# Interface mutations in an antibody Fv against a response regulatory domain

The starting design is an antibody Fv modelled against a response regulatory domain-containing protein from Bacteria candidate phyla. Its heavy chain lies along a target strand and the neighbouring helix, its light chain meets another helical patch, and both touch the segment leading into the strand.

Target: MSTNSGQRSRMTTSAQRIPHLADLRGYTILVLEDDPDTLELLRAILNACGARVLLADTTHHARGYLHTLRPDLVVSDLALPSEDGLAFVRWLRGHRDPDVARIPVVAVTAFYEDYPPTRATDFAAYFRKPIPIDGFCRTVADLLRERV

Starting design: VH: EVQLQQSGPELVQPGASVKISCKTSGYIFNFNFMHWVKQSHGKSLEWIGGIQTYYGETSYKQSFKDKATLTVDKSSSTAYMELNSLTSEDSAVYYCATQPLRYWGQGTLVTVSA VL: DILLTQSPAILSVSPGERVSFSCRASQSVGHELHWFQQRINGSPRLLIEYASRRRSGIPSRFSGSGSGTDFTLTINSVESEDIADYYCQQYETFPQTFGSGTKLEIK

Backbone model:
Amino acid sequence: MSTNSGQRSRMTTSAQRIPHLADLRGYTILVLEDDPDTLELLRAILNACGARVLLADTTHHARGYLHTLRPDLVVSDLALPSEDGLAFVRWLRGHRDPDVARIPVVAVTAFYEDYPPTRATDFAAYFRKPIPIDGFCRTVADLLRERV
Amino acid sequence: EVQLQQSGPELVQPGASVKISCKTSGYIFNFNFMHWVKQSHGKSLEWIGGIQTYYGETSYKQSFKDKATLTVDKSSSTAYMELNSLTSEDSAVYYCATQPLRYWGQGTLVTVSA
Amino acid sequence: DILLTQSPAILSVSPGERVSFSCRASQSVGHELHWFQQRINGSPRLLIEYASRRRSGIPSRFSGSGSGTDFTLTINSVESEDIADYYCQQYETFPQTFGSGTKLEIK
């Protein structure tokens, strides 16, 4: 399992970043995604870029992390079952701590028609599944550097 | 620094078309949204539409669906708006802006002369 | 479309005075309302996000309040550089819409 092509990235820890990907070392990223395969894919992609990843499969889990931690960026699927797809983002933007309220959110969705570009919800970037890995990592890195 | 540089002013005849460009720098153009806004002289702002800059998917205010066409060129980080069948009611300053209207271009004056 | 009614159309005040701008929505927009400043010959400048959150770099004399249908932008002590038109904008309901604007003048 450790040597075939493509599986090398699944064996890589955050300390052993894949060099041709964008560099996310030193950043913590919260991923909100209910589908376990997509959640693991996003974890693997972001770990391969060197990021620490917090995984949440419900908005309740995601809110829980924000009680004690300050992720640098959130990656959120907008099509969550039995939840308003924008509910977490609205909760985040209404947060009393401005450092939490300003955390950039990258949207991911299989259902573009439900979340058209005309919604003025503050997404820093928007991706349709399947996610273009190099574009995704570079976009996340650029967003994090703009906050400096 | 984020900058949105729009093309220069246009003086055109009724019935003509105009294509306005919005070139971005210091901004993550791909996988984002670009909005276009109209401001007639002495009047408020009116949202025209938006385009997802990687996939090219668009949405328009109903009154602009047959008036405006939004496109992007990803390789040059440039968004475009084409206005067709111009009338005097189309004379205005047109802005591009990032989602959620955080960074704005300098505006492009379009004057439709009788 | 959601109508945003701004009142008054013109505010004329002396430097150092407190001024408030009103924006009323024809139906609830929750907290999804922005305030913009536009100086003469300038582009709109985002001042207040989400009804009350001042954007980084905006002077502390600016504040926003309200939710639902009634919103207020306040300048606690008006300065000469504040001469501008001020617009509210909602983005809760498609299509996003702007208010009619309030012009601030300094006596």
């Amino acid at each position: 399992m450790s040597t075939n092509s493509g599986q090398r990235s699944r064996m890589t820890t955050s300390a052993q970043r894949i060099p041709h990907l964008a560099d996310l070392r030193g950043y913590t990223i919260l991923v909100l995604e209910d589908d376990p395969d997509t959640l693991e894919l996003l974890r693997a992609i972001l770990n391969a870029c060197g990021a620490r990843v917090l995984l949440a499969d419900t908005t309740h889990h995601a809110r829980g992390y924000l009680h004690t931690l300050r992720p640098d960026l959130v990656v959120s699927d907008l099509a969550l079952p039995s939840e308003d797809g924008l509910a977490f983002v609205r909760w985040l933007r209404g947060h009393r701590d401005p450092d939490v309220a300003r955390i950039p959110v990258v949207a991911v969705t299989a259902f573009y028609e439900d979340y058209p570009p005309t919604r003025a919800t503050d997404f820093a970037a928007y991706f349709r599944k399947p996610i273009p890995i190099d574009g995704f990592c570079r976009t996340v890195a650029d967003l994090l550097r703009e906050r400096v | 620094e984020v900058q949105l540089q729009q093309s220069g002013p246009e003086l055109v005849q009724p019935g003509a078309s105009v294509k306005i460009s919005c070139k971005t720098s210091g901004y993550i153009f791909n996988f984002n949204f670009m909005h276009w806004v109209k401001q007639s002289h002495g009047k408020s702002l009116e949202w025209i539409g938006g385009i997802q800059t990687y996939y090219g998917e668009t949405s328009y205010k109903q009154s602009f669906k047959d008036k405006a066409t939004l496109t992007v060129d990803k390789s040059s980080s440039t968004a475009y708006m084409e206005l067709n069948s111009l009338t005097s009611e189309d004379s205005a300053v047109y802005y591009c802006a990032t989602q959620p209207l955080r960074y704005w271009g300098q505006g492009t004056l379009v004057t439709v002369s009788a | 479309d959601i109508l945003l009614t701004q009142s008054p159309a013109i505010l004329s005040v002396s430097p150092g005075e407190r001024v408030s701008f009103s924006c009323r929505a024809s139906q609830s927009v929750g907290h999804e309302l922005h305030w913009f400043q536009q100086r003469i010959n300038g582009s709109p400048r985002l001042l207040i996000e989400y009804a009350s959150r001042r954007r980084s770099g905006i002077p502390s004399r600016f504040s926003g309040s309200g939710s639902g249908t009634d919103f207020t932008l306040t300048i606690n002590s008006v300065e000469s550089e504040d001469i501008a038109d001020y617009y509210c904008q909602q983005y809760e309901t498609f299509p996003q819409t702007f208010g009619s604007g309030t012009k601030l003048e300094i006596k």

All structures and effects described here come from comparing computed models, and none is measured. Binder residues are marked heavy or light, and numbering is sequential along each chain.

At the start, heavy F31 and heavy Y55 hydrogen-bond to the strand backbone at target Y126 and R128, respectively, and heavy Q99 bonds to the backbone of the preceding loop. Salt bridges join heavy E57 to target R128 and light E32 to target R90.

## Light CDR2 and heavy CDR2

Step 1 tries light R53S, and predicted binding drops. The arginine lies against target R93 and A101 and hydrogen-bonds to the R93 backbone, whereas the serine variant cannot be placed reliably. In this background, the longer side chain may be needed to reach the helix. The starting design remains the current lead.

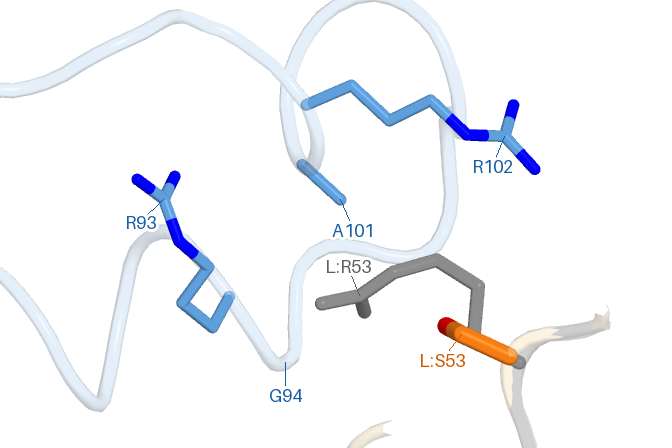
Light R53S laid onto the earlier pose near target R93, A101 and R102, with the old side chain gray, the new one orange and target residues blue. In every panel, a dashed line is a polar contact in that particular model; the text counts only contacts that most of the models share.

If the binder takes on heavy E57I in step 2, its engagement with the target will likely be impaired. The glutamate touches target Y112 and pairs with the positive charge of target R128. Isoleucine cannot form that salt bridge, which may explain why no dependable pose emerges. The mutation is dropped.

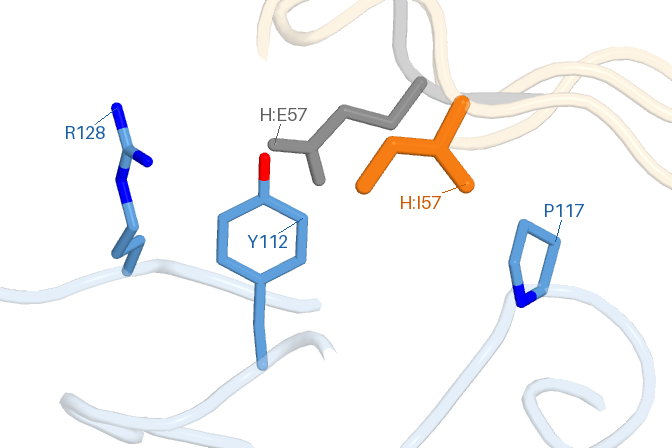
Heavy E57I beside target Y112, P117 and R128.

With heavy Y55R in step 3, the binder is expected to bind less tightly. The tyrosine rests on target F127 and R128 and bonds to the R128 backbone. The variant's placement is uncertain, but exchanging an aromatic ring for a positive charge beside a target arginine is plausibly unfavorable. Tyrosine stays.

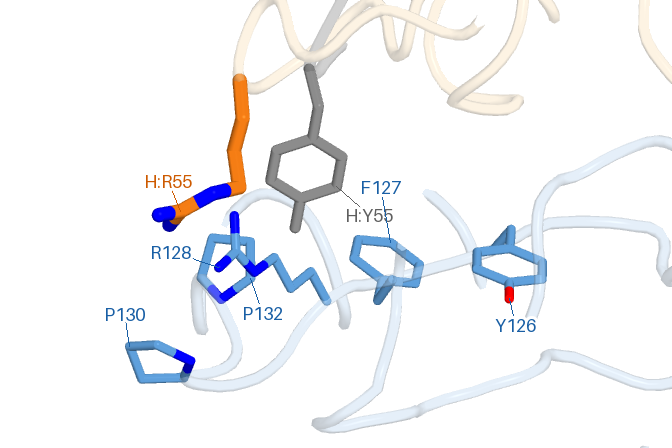
Heavy Y55R beside target Y126, F127 and R128.

Step 4 combines heavy Y55D and heavy Q99M, and of the current lead and this variant, the better predicted binder is the lead. Aspartate lacks the ring that covers target F127, and methionine lacks the amide suited to bonding with the backbone of target R119 and T121. The variant has no clear pose, and either loss could be responsible.

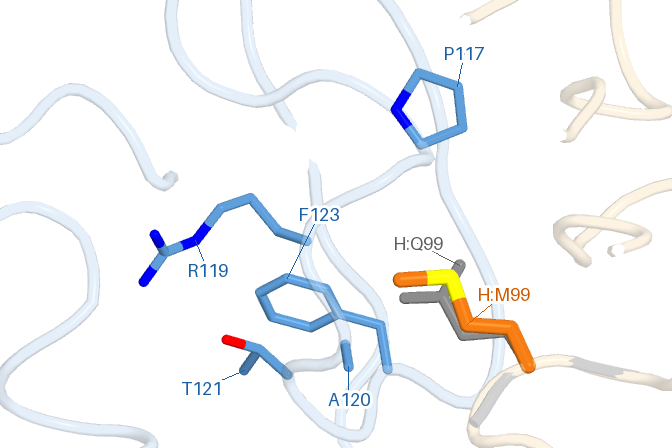
Heavy Q99M laid onto the earlier pose near target R119, T121 and F123.

In step 5, heavy E57V appears to compromise modelled binding and is discarded. Like isoleucine, valine is branched and nonpolar, and it too leaves the complex poorly defined. Together, the two results suggest that the surface at target Y112 and R128 prefers a flexible, acidic partner.

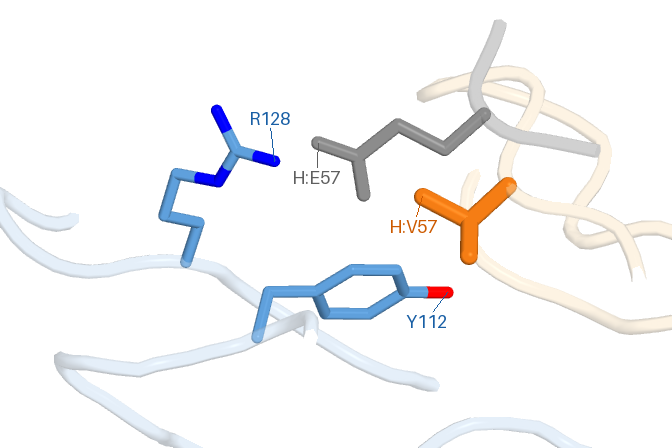
Heavy E57V beside target Y112 and R128.

## The target strand and its flanking contacts

With heavy F31A and light E32Q in place in step 6, the binder is predicted to outperform the current lead, and both mutations are carried forward. Alanine keeps the backbone bond to target Y126 and the contact with F127, giving up target P132 and G135 while gaining A125. Light Q32 only grazes target R90, whose salt bridge passes to light E92, and light R54 loses its backbone bond to target R102. These exchanges do not clearly explain the gain, and neither mutation can be credited alone.

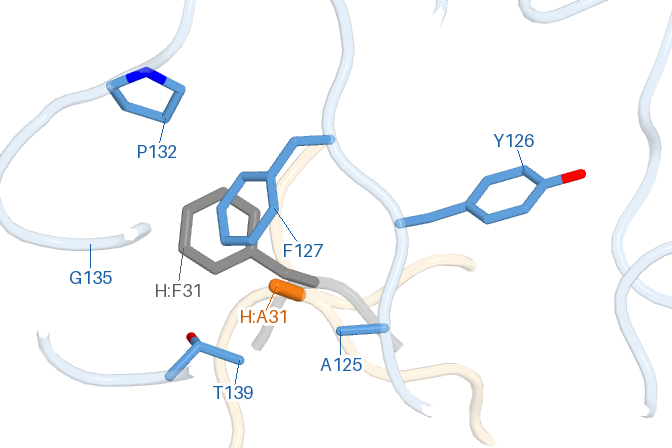
Heavy F31A among target A125, Y126, F127, P132 and G135.

Step 7 tries heavy A31H, and computed binding falls sharply. Alanine sits close to target A125 and F127, with its backbone bonded to Y126, while histidine yields no trustworthy arrangement. Size alone is an unlikely cause, since phenylalanine fits here; the polar ring may suit this largely nonpolar patch poorly. Alanine is retained.

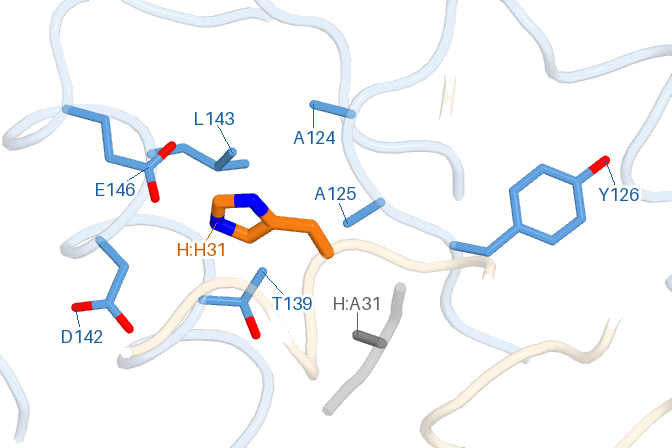
Heavy A31H laid onto the earlier pose near target A124, A125, Y126 and L143.

If the binder takes on heavy Q99H in step 8, its engagement will likely be weakened. In the current lead, the glutamine hydrogen-bonds to the backbone of target P117. The variant's contacts are unresolved, but a rigid ring may follow that backbone less readily than a flexible amide. The lead is unchanged.

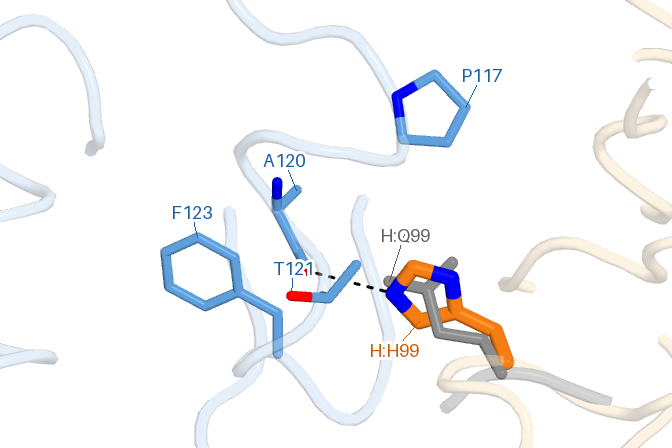
Heavy Q99H beside target P117, A120, T121 and F123.

With heavy A31L and heavy E57M in step 9, the binder is expected to bind far less tightly, and neither is kept. Branched leucine may fit awkwardly where alanine meets target A125 and F127, and methionine removes the charge that pairs with target R128. Without a reliable pose or either single mutant, the effects cannot be separated.

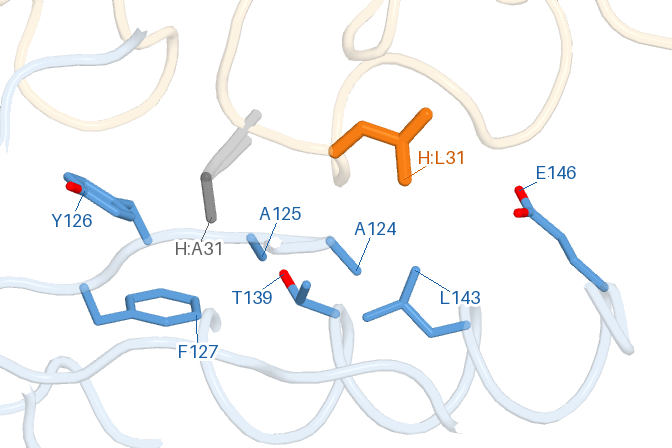
Heavy A31L laid onto the earlier pose near target A125, Y126 and F127.

Step 10 pairs heavy Y55G with light F94W, and of the two designs, the current lead is by far the better predicted binder. Glycine removes the side chain that covers target F127 and R128, while tryptophan adds bulk where light F94 meets target T118. Either could account for the variant's failure to settle in the model.

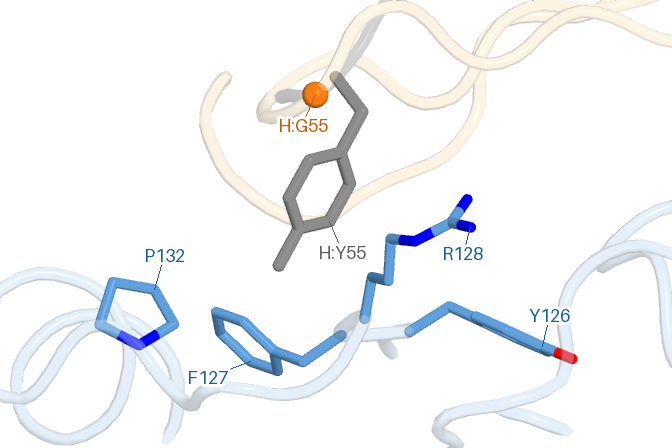
Heavy Y55G beside target Y126, F127, R128 and P132.

In step 11, heavy Y55E with light E92A appears to compromise modelled binding severely, so the lead stands. The pair removes both the ring on the target strand and the salt bridge to target R90, and no credible pose results. An acid near target R128 apparently cannot make up for these combined losses.

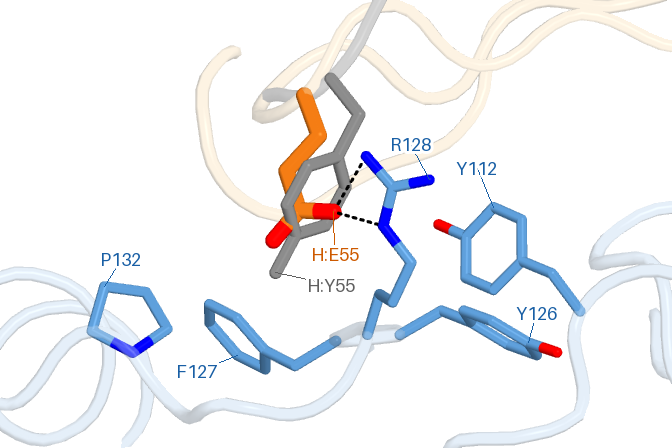
Heavy Y55E beside target Y112, F127 and R128.

## The target helices and the central loop

With heavy N32R in place in step 12, the binder is predicted to outperform the current lead and replaces it. Asparagine only brushes target A124, whereas arginine extends along target L143 and forms a salt bridge with E146. Its long stem and charged tip probably suit this helix face, which is partly nonpolar and partly acidic. Heavy N30 also gains a backbone bond to target T139, heavy F33 meets target A125, and heavy Q99 shifts its hydrogen bond from the backbone of target P117 to that of F123.

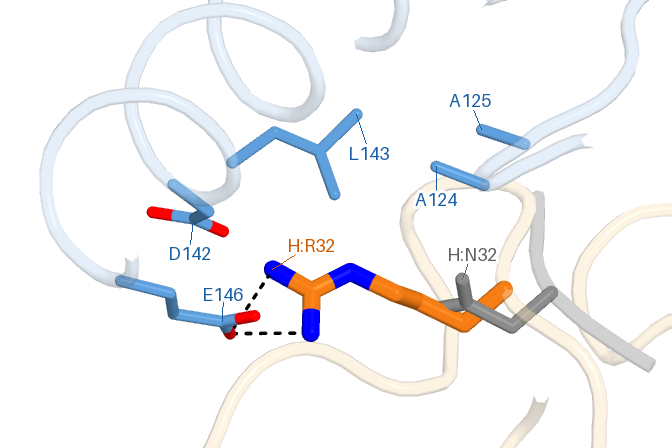
Heavy N32R beside target A124, L143 and E146.

Step 13 tries light R53S on this lead, and predicted binding rises, so the mutation is kept. The arginine's bonds to the backbone of target R93 and H95 give way to serine contact with target P98. Light Y50 moves from target G94 to R102, light H31 picks up target G94, and heavy E57 gains target P117. The contrast with step 1 suggests that the intervening mutations let the light chain settle differently around a small side chain.

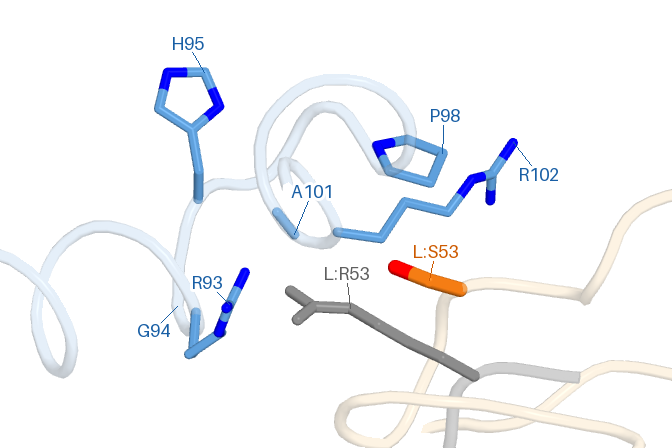
Light R53S among target R93, H95, P98 and R102.

If the binder takes on heavy R32H in step 14, its engagement will likely be greatly impaired. Arginine now bonds to the backbone of target A124 as well as engaging target L143 and E146. Histidine, shorter and mostly neutral, probably cannot span these sites or keep the salt bridge, and its placement is uncertain. Arginine stays.

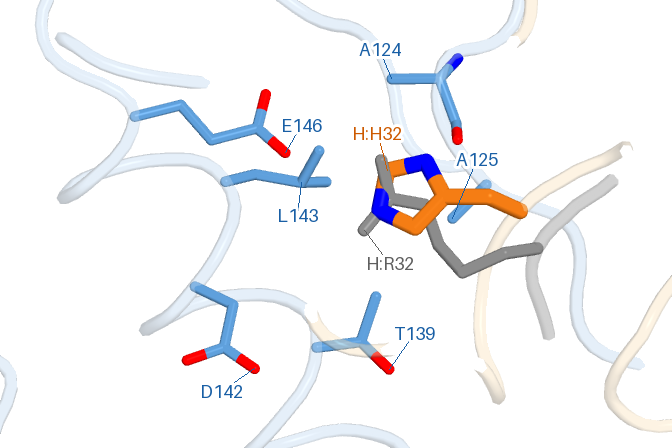
Heavy R32H beside target A124, L143 and E146.

With heavy A31F and light Y50V in step 15, the binder is expected to bind much more tightly and becomes the current lead. The restored phenylalanine regains target P132 and G135 while keeping the strand contacts. Valine still touches target R93, A101 and R102, though it loses the tyrosine's hydrogen bond to target D122.

Elsewhere, heavy I28 gains contact with target R138 and a backbone bond to D142, and heavy Y55 reaches target Y126. Hydrogen bonds from heavy N30, heavy Q52 and light R54 disappear. Better nonpolar packing may outweigh these losses, but each mutation's share is unknown.

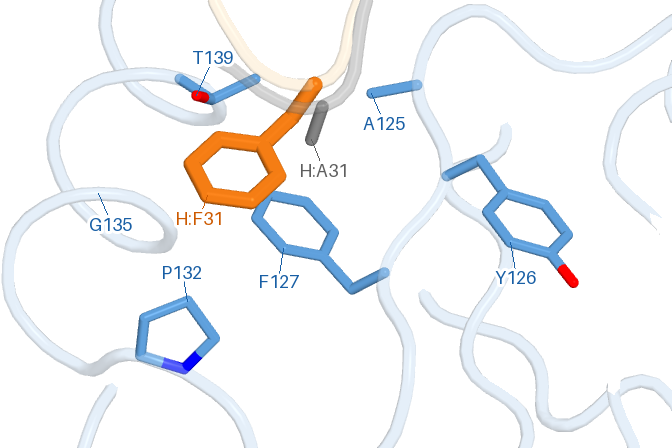
Heavy A31F among target Y126, F127, P132 and G135.

Step 16 combines heavy Y55F and heavy Q99L, and between this variant and the current lead, the prediction strongly favors the lead. Phenylalanine keeps the ring but lacks the hydroxyl that presumably bonds to the target R128 backbone. Leucine cannot reproduce the glutamine's bonds to the backbone of target A120, T121 and F123. The variant has no dependable pose, which suggests that polar groups matter at one or both positions.

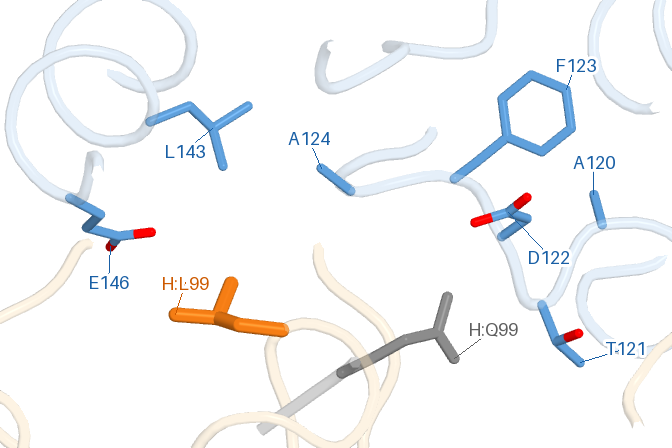
Heavy Q99L beside target A120, T121, D122 and F123.

## The whole interface

The best design is the lead from step 15, predicted to bind far better than the start and modelled with a confident interface. It carries heavy N32R and light E32Q, Y50V and R53S, with heavy position 31 back at phenylalanine.

Final design: VH: EVQLQQSGPELVQPGASVKISCKTSGYIFNFRFMHWVKQSHGKSLEWIGGIQTYYGETSYKQSFKDKATLTVDKSSSTAYMELNSLTSEDSAVYYCATQPLRYWGQGTLVTVSA VL: DILLTQSPAILSVSPGERVSFSCRASQSVGHQLHWFQQRINGSPRLLIEVASSRRSGIPSRFSGSGSGTDFTLTINSVESEDIADYYCQQYETFPQTFGSGTKLEIK

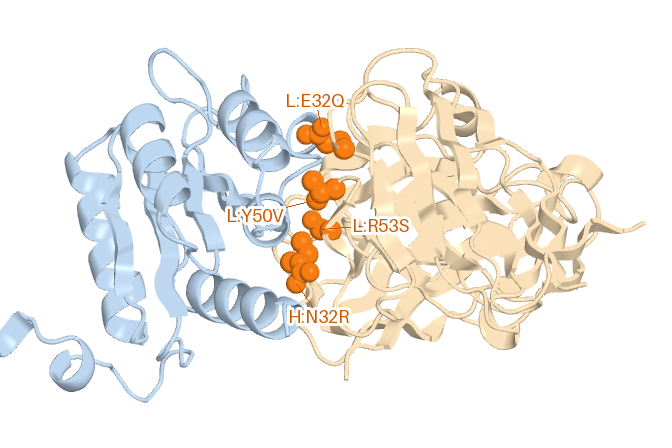
The final complex, with the target pale blue, the binder pale orange and side chains that differ from the start as orange spheres.

The predictions favor a binder that hydrogen-bonds to the target's exposed backbone and covers the nonpolar surface beside it. Heavy F31 and Y55 do this along target Y126 to R128, while the flexible amide of heavy Q99 holds the preceding loop. Heavy position 32 does best with a long, positive side chain that reaches target L143 and E146. Glutamate is favored at heavy 57, although in the final model it rests on target P117 and no longer pairs with R128.

On the light chain, the favored design sets acidic E49 and E92 against target R102 and R90, and neutral Q32 against target D122. Compact light V50 and S53 fit the patch around target P98 to R102, but the valine is never tested alone and the serine helps only in the later background.

The predictions argue against replacing heavy Y55 or Q99, though most of that evidence comes from paired mutations. They also disfavor nonpolar residues at heavy 57 and histidine at heavy 31, 32 or 99.